Mutating a nanobody against a Bacteroidota GIY-YIG nuclease superfamily protein

Target sequence: MFTVYILYSHKFNQIYIGYTSDLPNRFLSHNELATKGHTIKYRPWVIAYTEEYQSKTEAIKRENYLKSTQGRKFARDIIQEKFDSPDG

Starting nanobody (VHH): QLQLVETGGGLVKPGGSLRLSCVVSGFSLFRPTMAWVRQAPGKELEWVSTIFRRRNREYYEDSVRGRFTISTDNAKNTLYLQMSSLKPEDTAVYYCARPMVFGIMVGSHFTPWGQGTQVTVSS

The site on this GIY-YIG protein is a largely helical surface beside a strand. In the starting design, CDR2 covers target K73, F74, D77, I78, Q80 and E81, a mix of hydrophobic and polar side chains. From the binder's framework, W47 rests on target R62 and Y65, E44 hydrogen-bonds to target Q54 and S55, and E46 forms a salt bridge with target K61.

None of these nanobodies has been made or assayed, so all structures and binding effects are predictions. Numbering runs sequentially along each chain, without an antibody scheme. Mutations are always in the binder, and each variant is built from and compared with the reference, the best design so far.

1. R57S with S108L is predicted to bind about as well as the reference. In CDR2, R57 lies against target D77 in a salt bridge, which serine replaces with a hydrogen bond. Binder R55 picks up a salt bridge to that aspartate, possibly compensating. In CDR3, the new leucine only grazes the target strand from Y49 to E52. Hydrogen bonds also appear from binder T33 to target E81 and from binder H109 to target E52, without a net benefit.

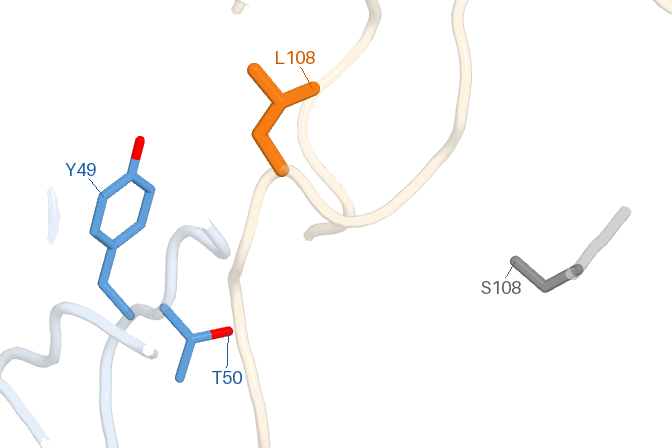
S108L beside target Y49 and T50, with the old side chain gray, the new one orange and target residues blue. These views use one predicted model apiece and draw its polar contacts as dashes; the discussion ignores those that don't recur across predictions.

2. Combining R57S, V101L and S108L leaves predicted binding essentially unchanged. Neither CDR3 position holds a steady contact before or after. The pose shifts, serine again hydrogen-bonds to target D77, and salt bridges form from binder R55 to that aspartate and from binder E61 to target K61.

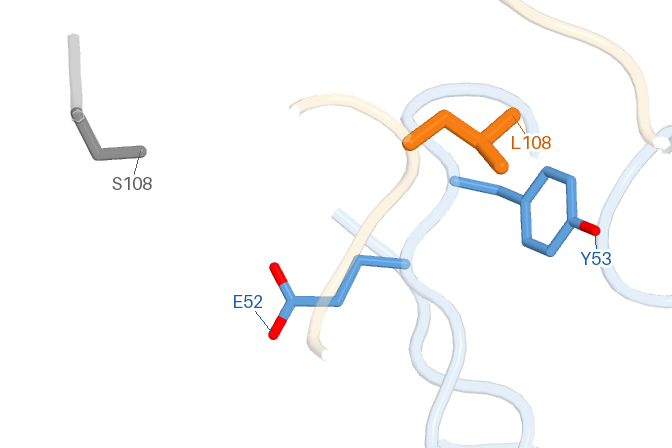
S108L with target E52 and Y53.

3. For R57S plus V106G, the prediction is about level with the reference. Position 57 makes the same trade of a salt bridge for a hydrogen bond. CDR3 position 106 has no lasting contact as valine or glycine, although binder H109 gains a hydrogen bond to target E52.

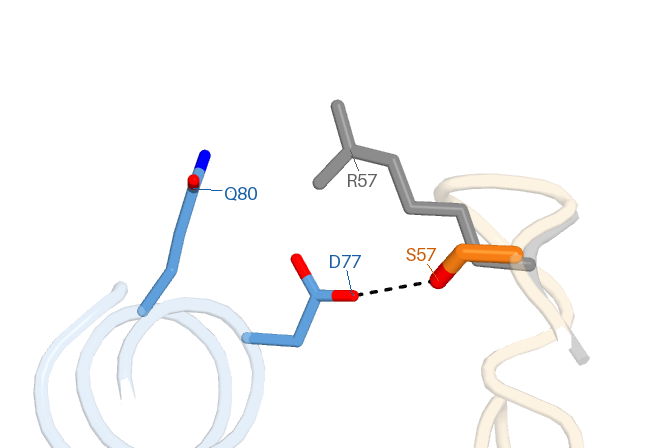
R57S with target D77 and Q80.

4. L29I and R57S together make no real difference to predicted binding. Position 29, in CDR1, stays off the target, while binder T33 hydrogen-bonds to target E81 and binder R54 to the backbone of target D84. Serine still reaches target D77, suggesting that a neutral hydrogen-bonding partner can stand in for arginine here.

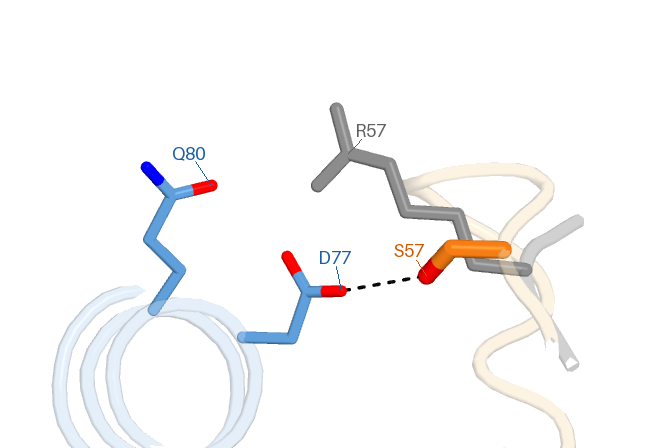
Target D77 and Q80 around the R57S mutation.

5. The CDR1 pair R31K and T33D is predicted to bind worse. Originally both positions brush target E81, and R31 also brushes target P86. The variant has no reliable pose from which to read contacts. Placing aspartate near a glutamate could cause repulsion, but its effect cannot be separated from that of the lysine.

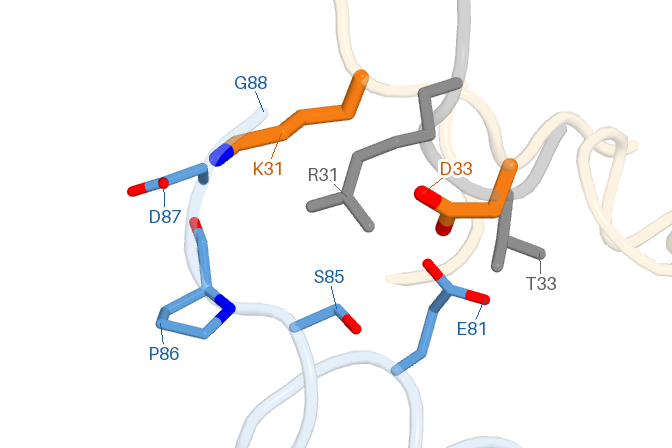
R31K and T33D overlaid on the reference pose, near target E81 and P86.

6. With R57E and G103R, the nanobody is predicted to bind far worse. R57 had paired with target D77, whereas G103 in CDR3 had no steady partner, and the variant cannot be placed with confidence. Reversing the charge beside D77 is a plausible cause that fits the tolerance for neutral serine, though the added arginine may contribute.

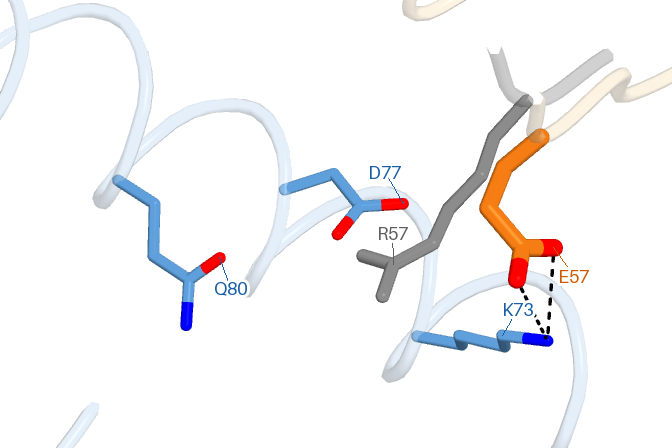
R57E with target K73, D77 and Q80.

7. R31L with Y59V is predicted to bind far worse. In CDR2, Y59 lies against target K73, F74 and D77, hydrogen-bonding to the K73 backbone and to D77. Valine has neither the ring's reach nor its hydroxyl. That seems a greater loss than the light contacts of binder R31, but the mutations come together and yield no dependable pose.

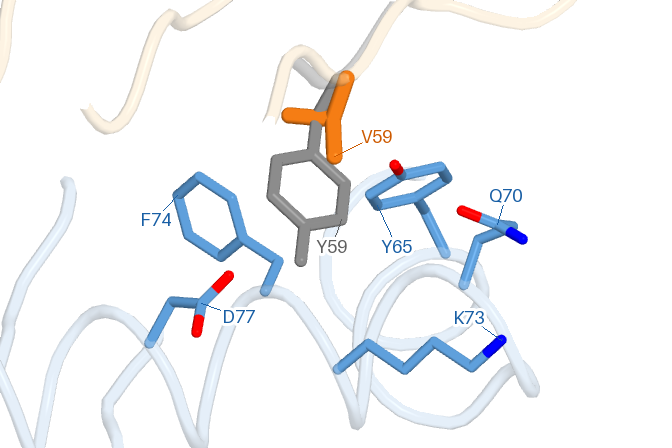
Y59V overlaid on the reference pose, near target K73, F74 and D77.

8. F102T and I104F, both in CDR3, leave predicted binding about where it was. Neither original residue engages the target steadily, and afterward the new phenylalanine merely skims target T50. Binder E61 gains a salt bridge to target K61, but the starting design remains the reference.

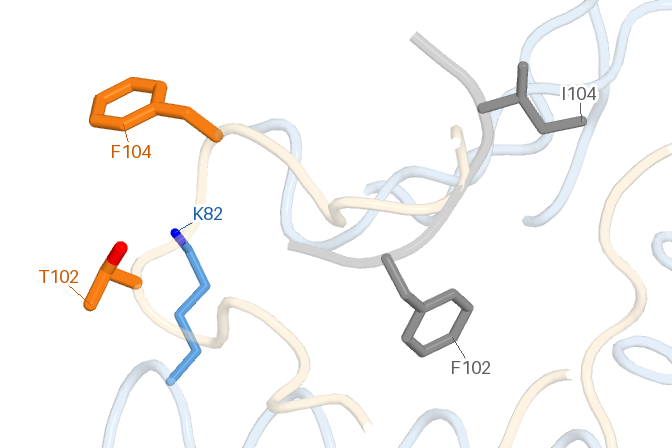
I104F and F102T with target K82.

9. A variant carrying F52E, R57K and I104V is predicted to bind much worse. In CDR2, F52 sits against target F74, D77, I78 and E81. Glutamate would remove an aromatic ring from a hydrophobic patch and put negative charge between acidic residues. This is an inference, since the pose is uncertain and lysine also alters the partner of target D77. Binder I104 had no stable contact to lose.

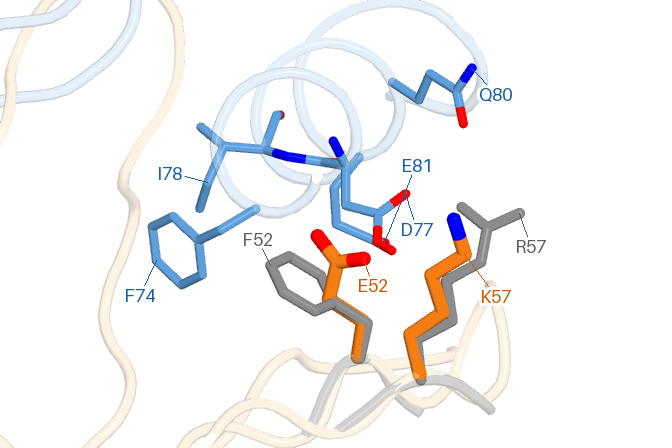
F52E and R57K overlaid on the reference pose, near target F74, D77, I78 and E81.

10. Predicted binding falls sharply with R55I, R57K and F102H. Binder R55 had rested on and hydrogen-bonded to target Q80, a bond that an isoleucine side chain cannot make. Lysine keeps the charge at 57 but may not reproduce arginine's geometry against target D77. Binder F102 had no regular contact. With no trustworthy pose, the blame cannot be divided.

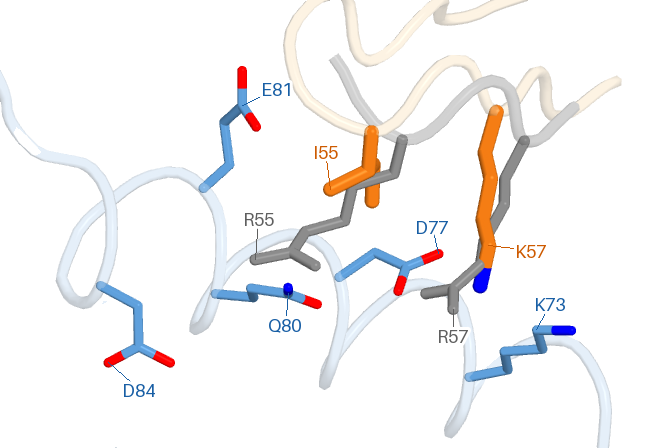
R55I and R57K with target D77, Q80 and E81.

11. T33V, V101L and I104Y together are predicted to bind better. Where threonine only brushed target E81, the similarly sized but nonpolar valine settles against it. Salt bridges appear from binder R54 to target E81 and from binder E61 to target K61. The mutated CDR3 positions remain without steady contacts, so valine offers the most direct explanation, though no variant isolates it. All three mutations enter the reference.

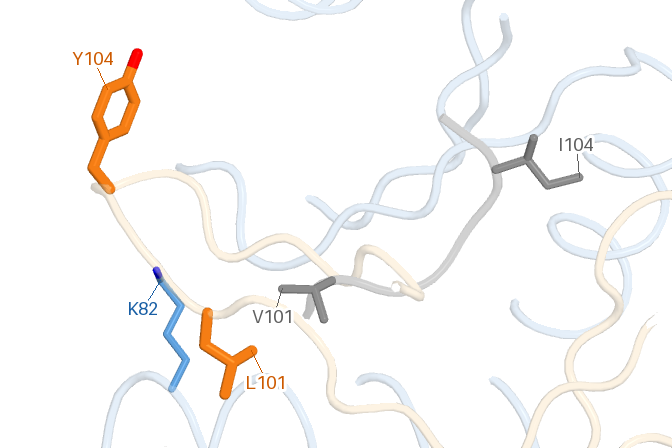
I104Y and V101L with target K82.

12. Adding R53P in CDR2 and F102E in CDR3 gives a design predicted to bind better. The pose shifts, yet neither position holds a contact before or after, so the contacts do not explain the gain. Proline might favor a useful loop shape by restricting the backbone. Both mutations are carried forward.

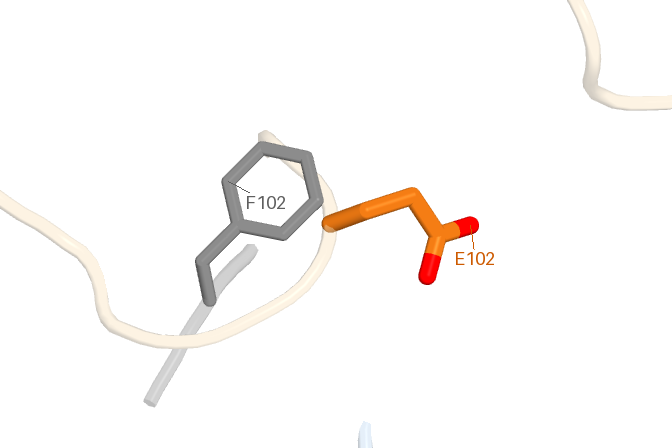
F102E, with no target residue close enough to draw.

13. With V106G and S108L, the design is predicted to bind better. Previously V106 had no steady contact and S108 only grazed target E52. Now both positions form backbone-to-backbone hydrogen bonds with target T50, L108 leans on target E51, and binder F110 gains contact with target E52. Glycine's flexibility may let CDR3 lie along the strand. Each mutation appeared earlier in variants with no net gain, so the benefit may need the pair or this background. This variant becomes the reference.

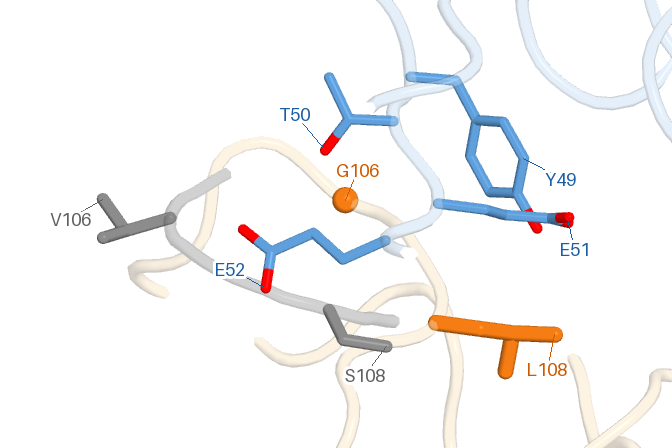
S108L and V106G beside target Y49, T50, E51 and E52.

14. The combination F52Y, M105H and F110I is predicted to bind far worse. Tyrosine adds a hydroxyl where F52 fits against target F74, D77, I78 and E81, perhaps crowding the patch. In CDR3, isoleucine removes the ring lying on target E52 and Y53, while M105 had only light contact with target I47 and T50. No convincing pose emerges, and any of these mutations could contribute.

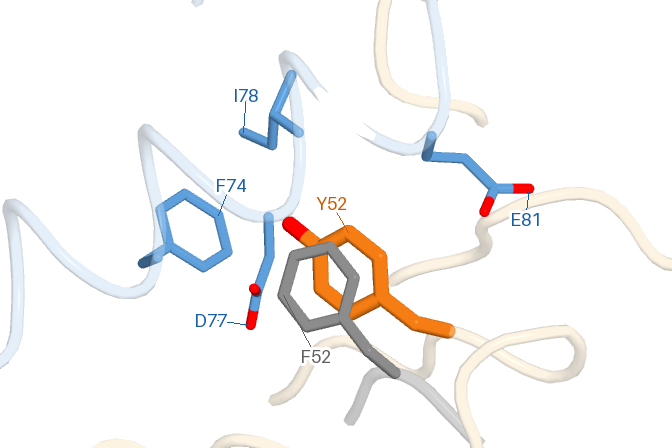
F52Y among target F74, D77, I78 and E81.

15. Mutating CDR2 with F52T, R55Y and Y59V makes predicted binding much worse. Small branched residues replace both rings on target F74. Tyrosine also removes the charge of R55, which in this reference forms a salt bridge with target D77 as well as its hydrogen bond to target Q80. The variant's placement is unreliable, plausibly because so much of the interface changes at once.

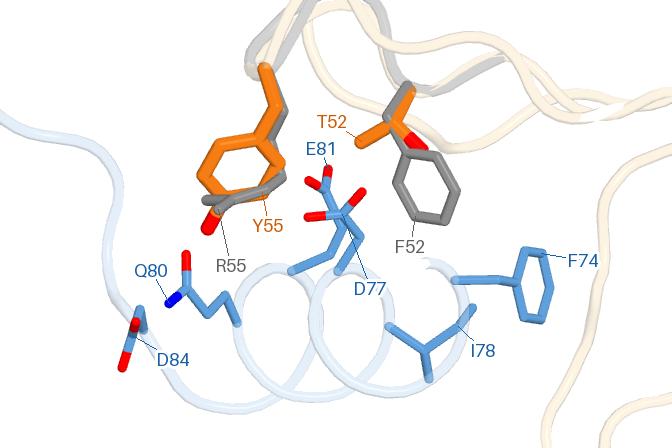
R55Y and F52T overlaid on the reference pose, near target F74, D77 and Q80.

16. Y59N plus H109N is predicted to bind far worse. N59 still touches target F74 and hydrogen-bonds to target D77, but loses tyrosine's packing against target K73 and D77 and its bond to the K73 backbone. In CDR3, position 109 loses its faint contact with target T50 and E52. Binder R55 and F110 no longer rest on target D77 and E52, respectively, and a new contact from binder D62 to target Y65 does not compensate. A hydrogen bond alone seems a poor substitute for the whole tyrosine, although H109N may share responsibility.

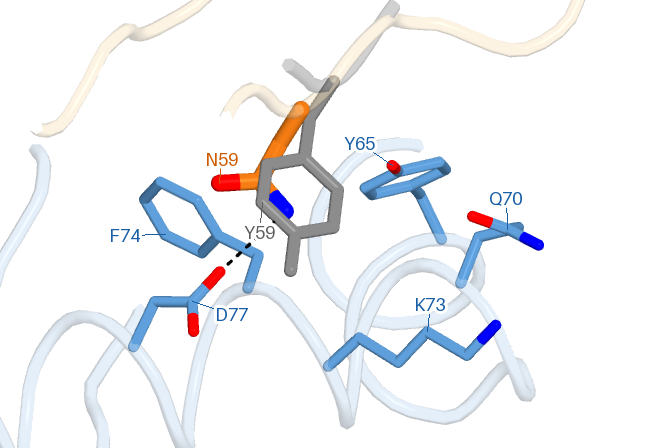
Y59N with target K73, F74 and D77.

The best design is variant 13, carrying T33V, R53P, V101L, F102E, I104Y, V106G and S108L. It is predicted to bind far better than the start, and its interface is modelled with confidence.

Final sequence: QLQLVETGGGLVKPGGSLRLSCVVSGFSLFRPVMAWVRQAPGKELEWVSTIFPRRNREYYEDSVRGRFTISTDNAKNTLYLQMSSLKPEDTAVYYCARPMLEGYMGGLHFTPWGQGTQVTVSS

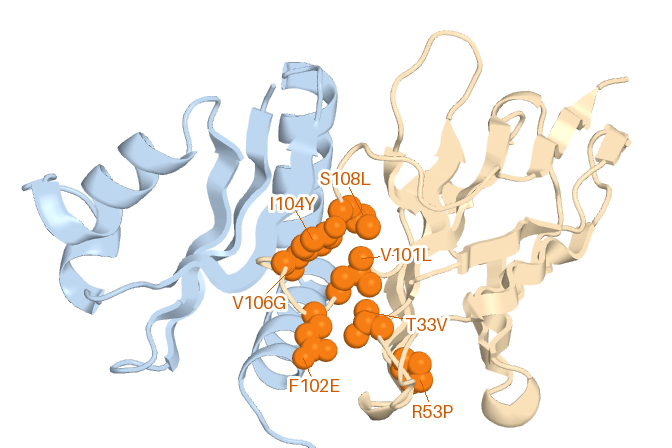
The final complex, with the target pale blue, the binder pale orange and side chains that differ from the start as orange spheres.

For this target, the predictions favor aromatic rings at binder F52 and Y59 against the helical patch around target F74. Positive side chains suit the neighboring acids: binder R55 and R57 pair with target D77, and binder R54 with target E81, although serine is tolerated at 57. Nonpolar V33 and M100 of the binder add packing around target E81. The framework contributes W47 on target R62 and Y65, E44 at target Q54 and S55, and E61 opposite target K61.

Along the strand, the predictions favor a CDR3 whose backbone can bond to target T50, with glycine at 106, leucine at 108 and phenylalanine at 110. They argue against acidic residues at binder 33, 52 or 57, against shrinking Y59, and against replacing F52, R55 or F110, with the caution that each of those changes was modelled alongside others.